# A Helical Minibinder for Spinach Ribosomal Protein uS8c

The starting design was a 74-residue minibinder whose four helices lay against the small ribosomal subunit protein uS8c of *Spinacia oleracea*.

Target sequence: GKDTIADIITCIRNADMNRKGTVRIVSTNITENIVKILLREGFIENARKHQERNKYFLVLTLRHRRNKKGPYLNTFHLKRVSRPGLRIYSNYQRIPRILGGMGIAILSTSRGIMTDREARLEGIGGEILCYIW

Starting design: MIERYRRAIRRLKREDPERYRRERRYFRAFRRLVRRSGGDDRRFARLLERVMDRVAGDPNPEDAFVEEVEAESQ

The predicted pose of the binder on its target:
């Protein structure tokens, strides 16, 4: 689709609504980098790349409350910030902290897709793609 | 979910106490939201999502978060 970040959000919400423990999303450069961040930051338990015919998919294992049967609707959330009709940019000094640092912002920078913490450490700003909490 | 955030706050308090003090308004607002949820993860997550939906477009979402939580306390 044209809005890969929106597709990820929709897939995760659908999995939560259906109480699924896994999510399948199409593998692209953007989705792979976002999923790496989700895994590294502890929002998901695991991620695997899977090939079907000529397409690659990412299979995410959602972090869960399995001792209560299936995932919650609210295991973590993504919210789109920058949109095609209104891009939101920030220099490294103005990058917001999400929930006092308990959440993250994902930025697209000249050095790739990274978290707010990483962008501040490198001293670079960029487009704020989404918040995760 | 609530416990994940509590652990993160405890870690921050231990590892960077000065930052913890600077962010006290945030953590007070977080605790208020937990109290309104009755400590229930599902209710907390729904309340948090509603607040975040309102502040995501704000140029200063950190302050907006605190203000939004305080405004919802009746």
């Amino acid at each position: 689709g044209k809005d890969t970040i929106a597709d990820i959000i929709t897939c995760i919400r659908n999995a939560d609504m259906n109480r699924k423990g896994t999510v399948r999303i199409v593998s692209t450069n953007i989705t792979e980098n976002i999923v790496k961040i989700l895994l590294r930051e502890g929002f998901i338990e695991n991620a695997r790349k899977h090939q079907e015919r000529n397409k690659y998919f990412l299979v995410l294992t959602l972090r869960h409350r399995r001792n209560k049967k299936g995932p919650y609707l609210n295991t973590f959330h993504l919210k789109r910030v920058s949109r095609p009709g209104l891009r939101i940019y920030s220099n490294y000094q103005r990058i917001p902290r999400i929930l006092g640092g308990m959440g993250i912002a994902i930025l697209s920078t000249s050095r790739g897709i990274m978290t707010d913490r990483e962008a501040r450490l490198e001293g670079i700003g960029g487009e704020i793609l989404c918040y995760i909490w | 979910m609530i416990e994940r955030y509590r652990r993160a706050i405890r870690r921050l308090k231990r590892e960077d106490p000065e930052r913890y003090r600077r962010e006290r308004r945030y953590f007070r607002a977080f605790r208020r939201l937990v109290r309104r949820s009755g400590g229930d993860d599902r209710r907390f997550a729904r309340l948090l999502e509603r607040v975040m939906d309102r502040v995501a477009g704000d140029p200063n979402p950190e302050d907006a978060f605190v203000e939004e939580v305080e405004a919802e306390s009746q």

Binder Y5, A8, I9, F27 and F30 gathered around target M102, while binder L48 and M52 covered target L99 and W133. Binder E49 and D53 formed salt bridges with target R13 and K79, respectively, and helix 4 rested on target P96.

All structures and outcomes were computed, not measured by experiment. Each candidate carried one replacement in the binder and was compared with the template, the best design up to that point.

## 1. Y5F

With Y5F, the binder was predicted to hold the target slightly more tightly. The helix 1 ring kept its contacts with target L99 and M102 and also reached W133. Shedding the hydroxyl probably suited these nonpolar neighbours. This candidate became the template.

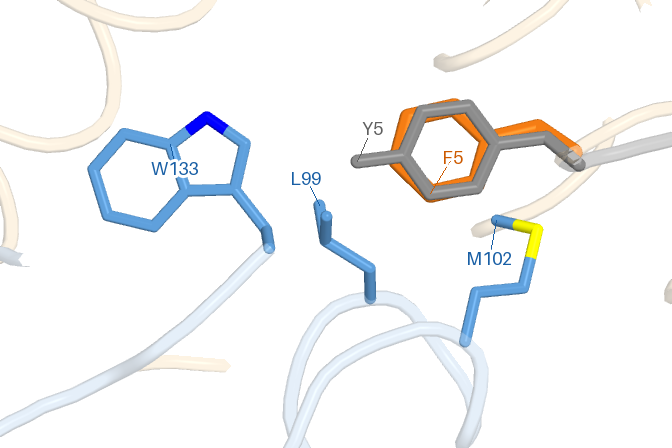
Y5F beside target L99, M102 and W133, with the old side chain gray, the new one orange and target residues blue. In every panel, a dashed line is a polar contact in that particular model; the description keeps to bonds found in a majority of the models.

## 2. R19L

The binder bearing R19L performed like the template in the prediction. In helix 2, leucine still touched target R97 and removed a like-charge pairing, but gave up a hydrogen bond to the target G100 backbone. Binder R22 now approached target R97, perhaps renewing the repulsion. The template stood.

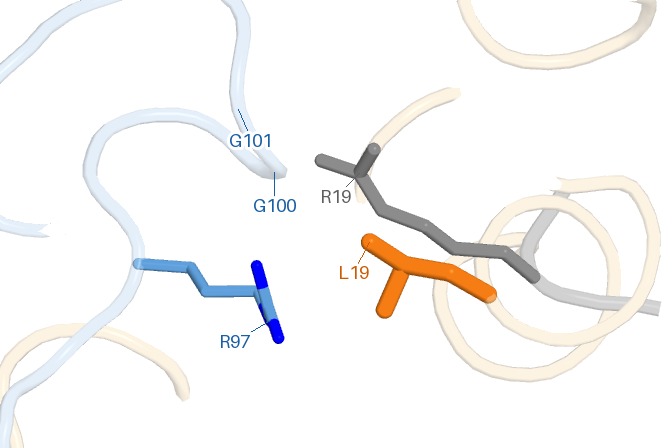
R19L near target R97, G100 and G101.

## 3. A56Q

Predicted binding went down with A56Q. The helix 3 alanine had nestled against target K79 and Y131, whereas the glutamine candidate could not be placed reliably. The site may have lacked room for a longer side chain, and alanine stayed.

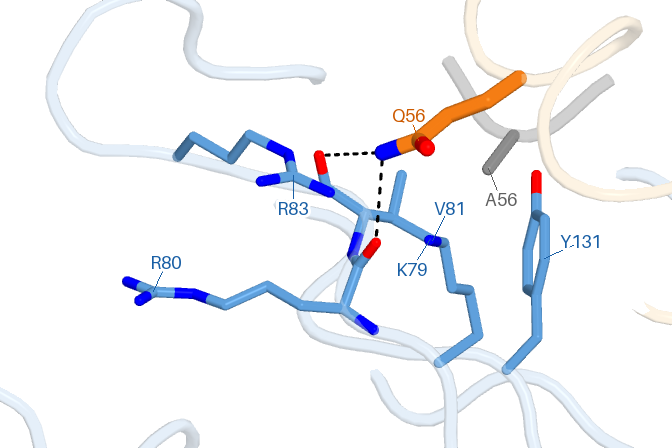
A56Q with target K79, V81 and Y131.

## 4. L48R

L48R gave a far looser predicted hold on the target. Leucine in helix 3 had covered target L99 and W133, and no dependable arrangement emerged with arginine. Burying a charge on that hydrophobic patch was probably costly. Leucine was retained.

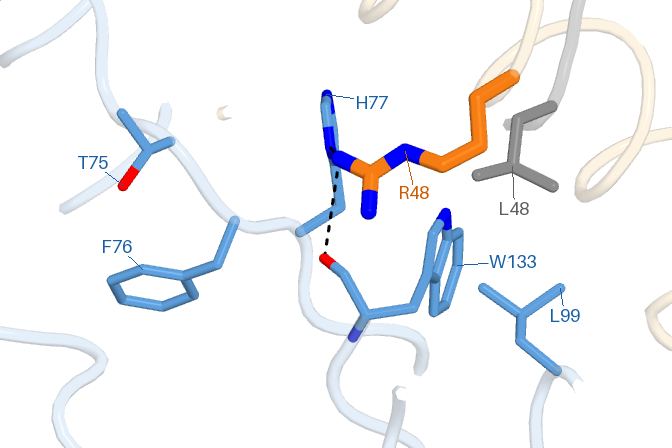
L48R near target H77, L99 and W133.

## 5. R42M

The candidate bearing R42M was computed to match the template and was set aside. Arginine in helix 3 had only grazed target P71 and L73. Methionine settled against L73, but this apparently peripheral contact brought no net benefit.

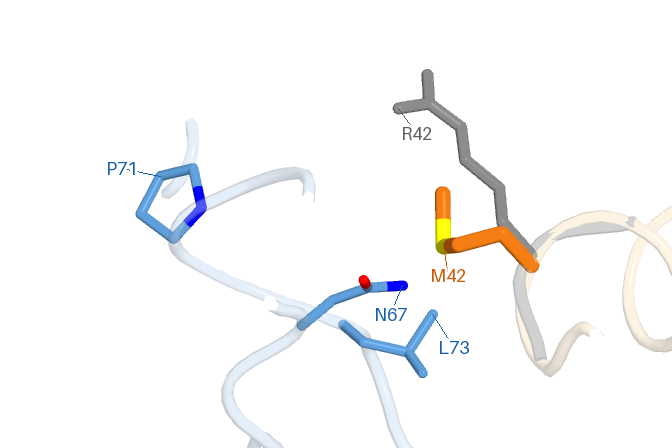
R42M beside target N67, P71 and L73.

## 6. Y26S

Modelled binding went up with Y26S. The helix 2 tyrosine had leaned on target G100. Serine merely brushed target L99 and G100, while binder E23 came to rest on G100. Removing the ring may have let the helix sit more comfortably against this loop. The replacement was carried forward.

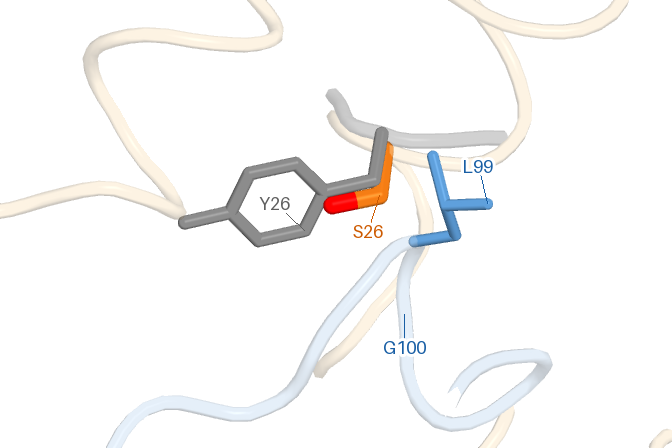
Y26S with target L99 and G100.

## 7. R19L

On the template containing S26, R19L slightly tightened predicted binding. Leucine again traded the hydrogen bond to target G100 and the like-charge pairing for packing against target R97. This time binder R22 made no new approach to that arginine, which may explain why the same replacement fared differently. The candidate became the template.

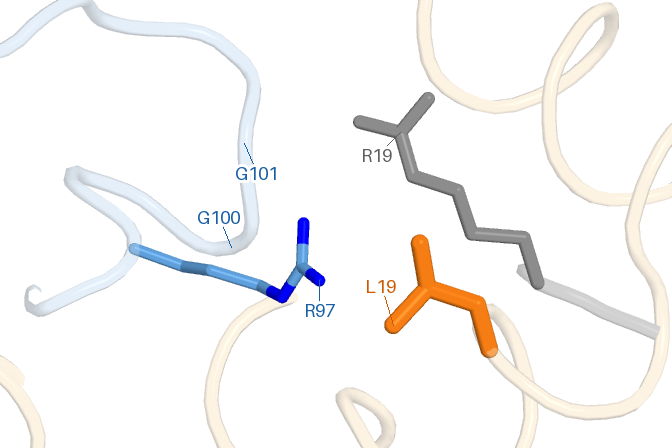
R19L alongside target R97, G100 and G101.

## 8. E62Y

The binder bearing E62Y fell far short of the template in the prediction. Glutamate in helix 4 had lain against target P96 and R97 and hydrogen-bonded to the R97 backbone. Tyrosine yielded no trustworthy placement, suggesting that its ring could not reproduce this fit. Glutamate stayed.

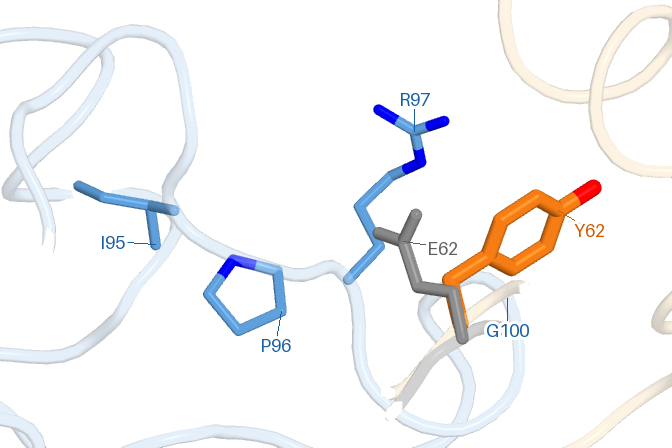
E62Y near target I95, P96 and R97.

## 9. R42I

Predicted binding stayed put with R42I, and so did the template. Isoleucine rested on target L73, where arginine had only skimmed N67, P71 and L73. As with methionine, hydrophobic contact here seemed to count for little.

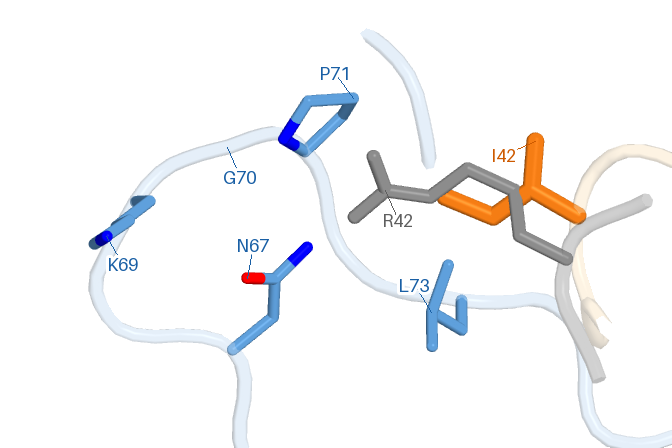
R42I with target N67, P71 and L73.

## 10. F27T

With F27T, the binder was expected to bind far more loosely. The helix 2 phenylalanine had covered target G100 and M102, but threonine made no lasting contact with the target. It was presumably too short, and contacts gained elsewhere did not compensate. Phenylalanine was kept.

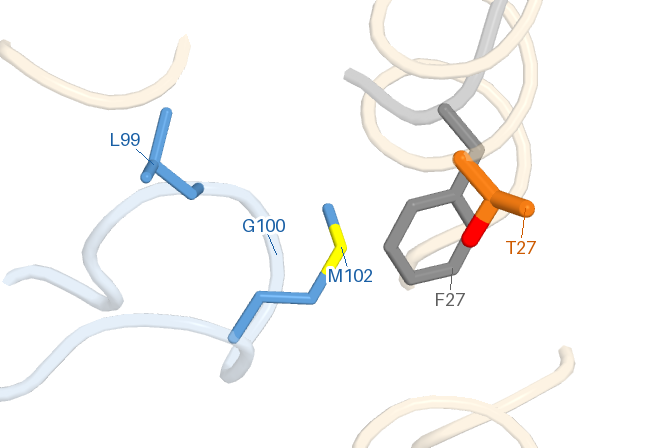
F27T beside target L99, G100 and M102.

## 11. E49N

The candidate bearing E49N was predicted to underperform the template and was dropped. This helix 3 position exchanged its salt bridge with target R13 for hydrogen bonds to target H77 and W133. The neutral bonds appeared to be a poor substitute for the charge pair.

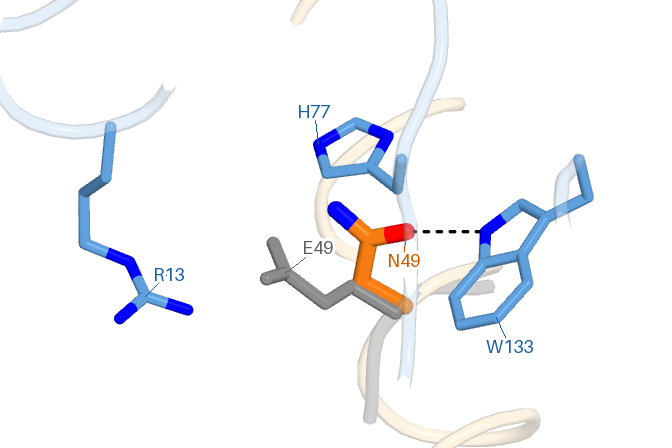
E49N with target R13, H77 and W133.

## 12. E49R

Computed binding fell steeply with E49R. Arginine hydrogen-bonded to target H77, but the bridge to target R13 was again lost. Placing a positive charge near that arginine plausibly made reversal more damaging than neutralization. Glutamate remained.

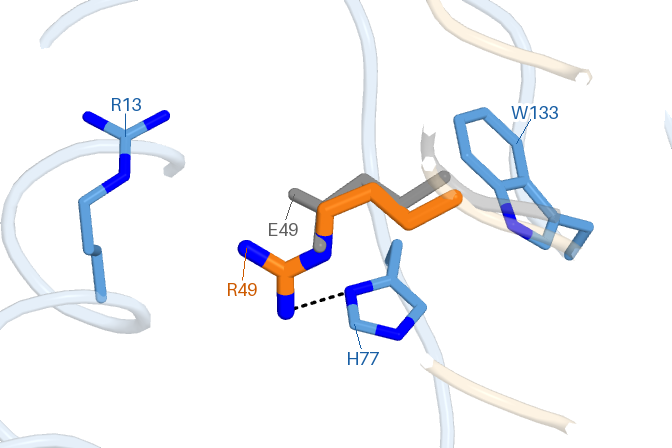
E49R near target R13, H77 and W133.

## 13. R4Y

R4Y loosened the predicted hold on the target. Arginine in helix 1 had hydrogen-bonded to the target T75 backbone, while tyrosine found no stable partner. Losing that bond probably contributed, and binder F5 and M52 also parted from target W133 and L99, respectively. The template was unchanged.

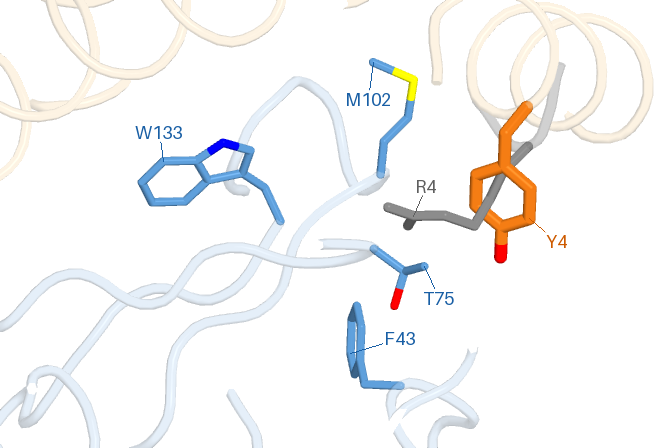
R4Y with target F43, T75, M102 and W133.

## 14. S26E

The binder bearing S26E ran level with the template in the prediction and was not adopted. Glutamate rested on target G100, which serine had scarcely reached. The earlier gain at this position therefore seemed to come more from removing tyrosine than from any special property of serine.

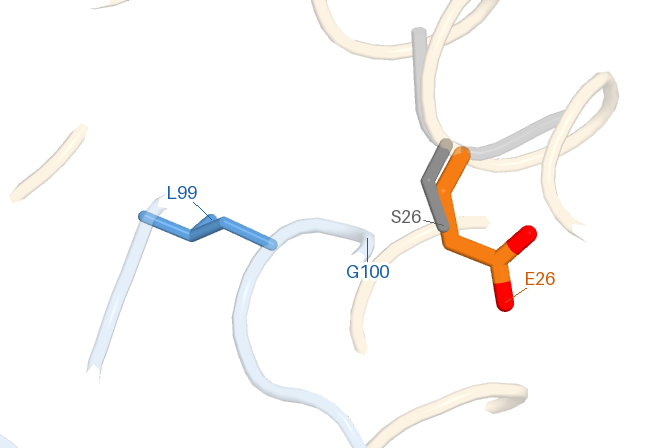
S26E beside target L99 and G100.

## 15. P61A

Predicted binding declined with P61A. Alanine preserved proline's contacts with target P96 and Y131, yet neighbouring binder E62 lost its hydrogen bond to the target R97 backbone, and binder L48 left target L99. Proline, which was kept, may have helped position helix 4 through its rigidity.

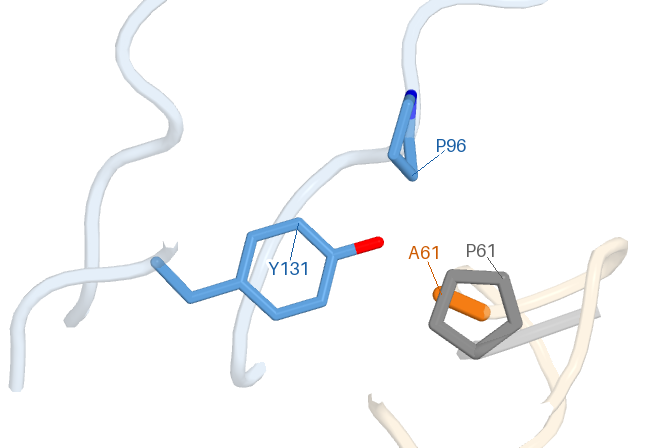
P61A with target P96 and Y131.

## 16. F5Y

With the reversion F5Y, modelled binding was looser. Phenylalanine had touched target M102 and W133, whereas tyrosine touched L99 and M102, and binder M52 lost target L99. The result agreed with the first candidate in suggesting that a hydroxyl was unwelcome here. Phenylalanine stayed.

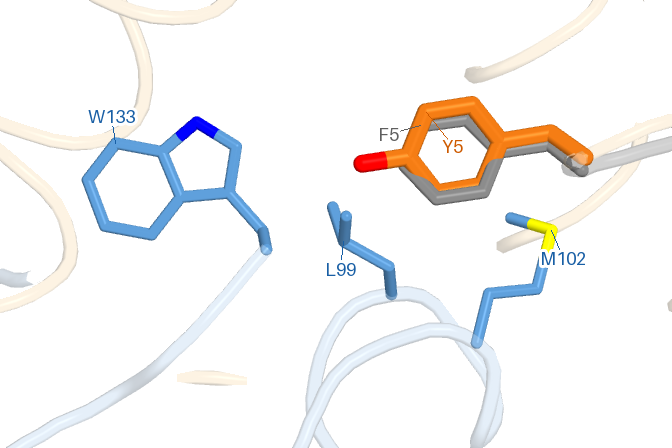
F5Y near target L99, M102 and W133.

## 17. L12T

The candidate bearing L12T was predicted to perform like the template, which was retained. Leucine in helix 1 had made only glancing contact with target G100, and threonine made none that persisted. There was apparently little to lose.

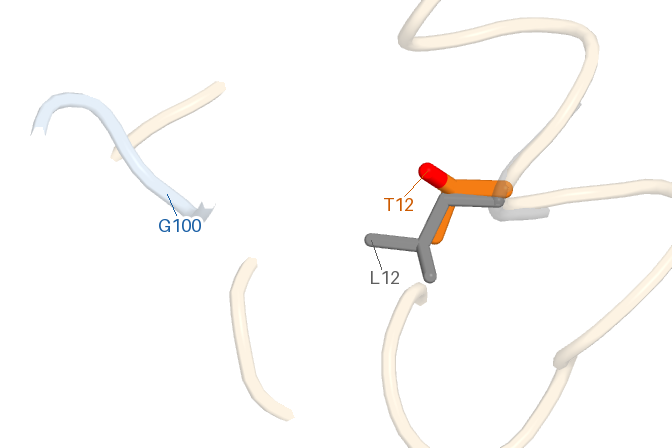
L12T with target G100.

## 18. I9Y

Computed binding held steady with I9Y. Tyrosine kept this helix 1 position against target M102 and added a hydrogen bond to the target L99 backbone. Losses elsewhere, including binder F27 on target M102, may have cancelled the gain. Isoleucine remained.

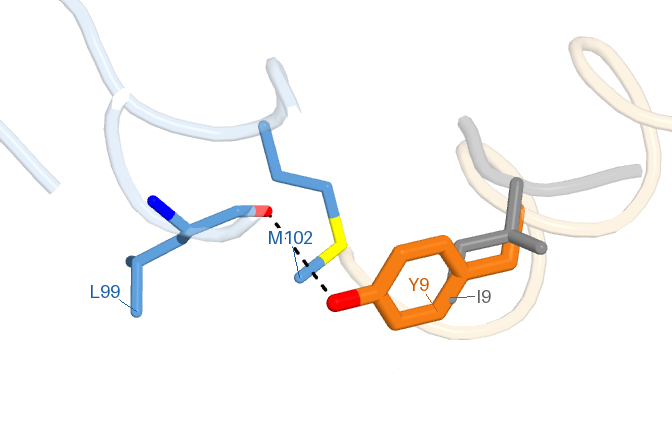
I9Y beside target L99 and M102.

## 19. A56Y

With A56Y, the binder was predicted to bind far more loosely. Tyrosine kept alanine's contacts with target K79 and Y131 and hydrogen-bonded to the backbone of target R80 and V81. However, binder F27 left target G100, and binder E62 lost both target P96 and its hydrogen bond to R97. As with glutamine, bulk probably disturbed the wider fit, and the candidate was discarded.

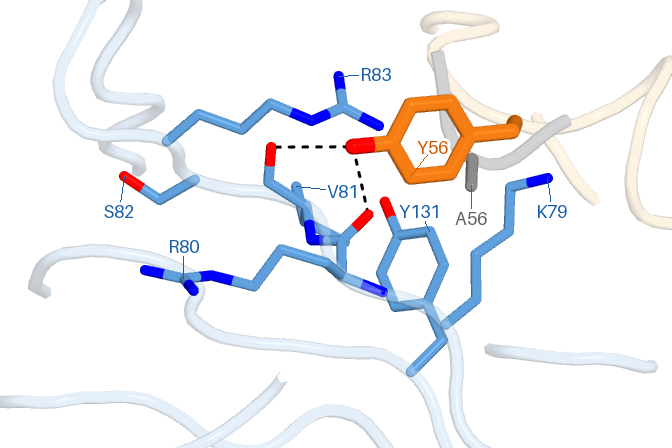
A56Y with target K79, R80, V81 and Y131.

## The final design and the target's preferences

The best design was candidate 7, which combined Y5F, Y26S and R19L. It was predicted to bind far better than the starting design, although its modelled interface was only moderately certain.

Final design: MIERFRRAIRRLKREDPELYRRERRSFRAFRRLVRRSGGDDRRFARLLERVMDRVAGDPNPEDAFVEEVEAESQ

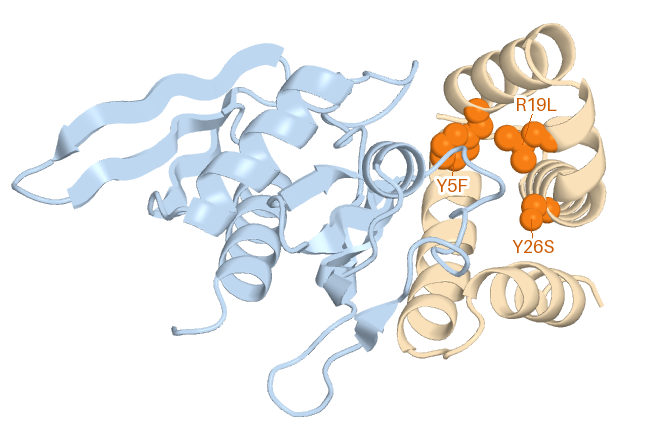
The final complex, with the target pale blue, the binder pale orange and the side chains changed by Y5F, R19L and Y26S as orange spheres.

The predictions favored a hydrophobic cover over target L99, M102 and W133, with phenylalanine at binder positions 5 and 27 and leucine at 48. Binder F30, M52 and F65 shared this surface but were never varied. Around it, they favored glutamate at binder position 49 to pair with target R13, and binder R4 and E62 to hydrogen-bond to the target backbone. Against target Y131, a small alanine at binder position 56 and a proline at 61 fared best.

Along helix 2, serine or glutamate suited position 26, and leucine at 19 helped slightly once serine was in place. Binder positions 9, 12 and 42 tolerated the replacements tried without gain. The predictions argued most strongly against bulk at binder position 56, arginine at 48 or 49, a short polar side chain at 27, and tyrosine at 62. Added contacts alone were no guarantee of better predicted binding.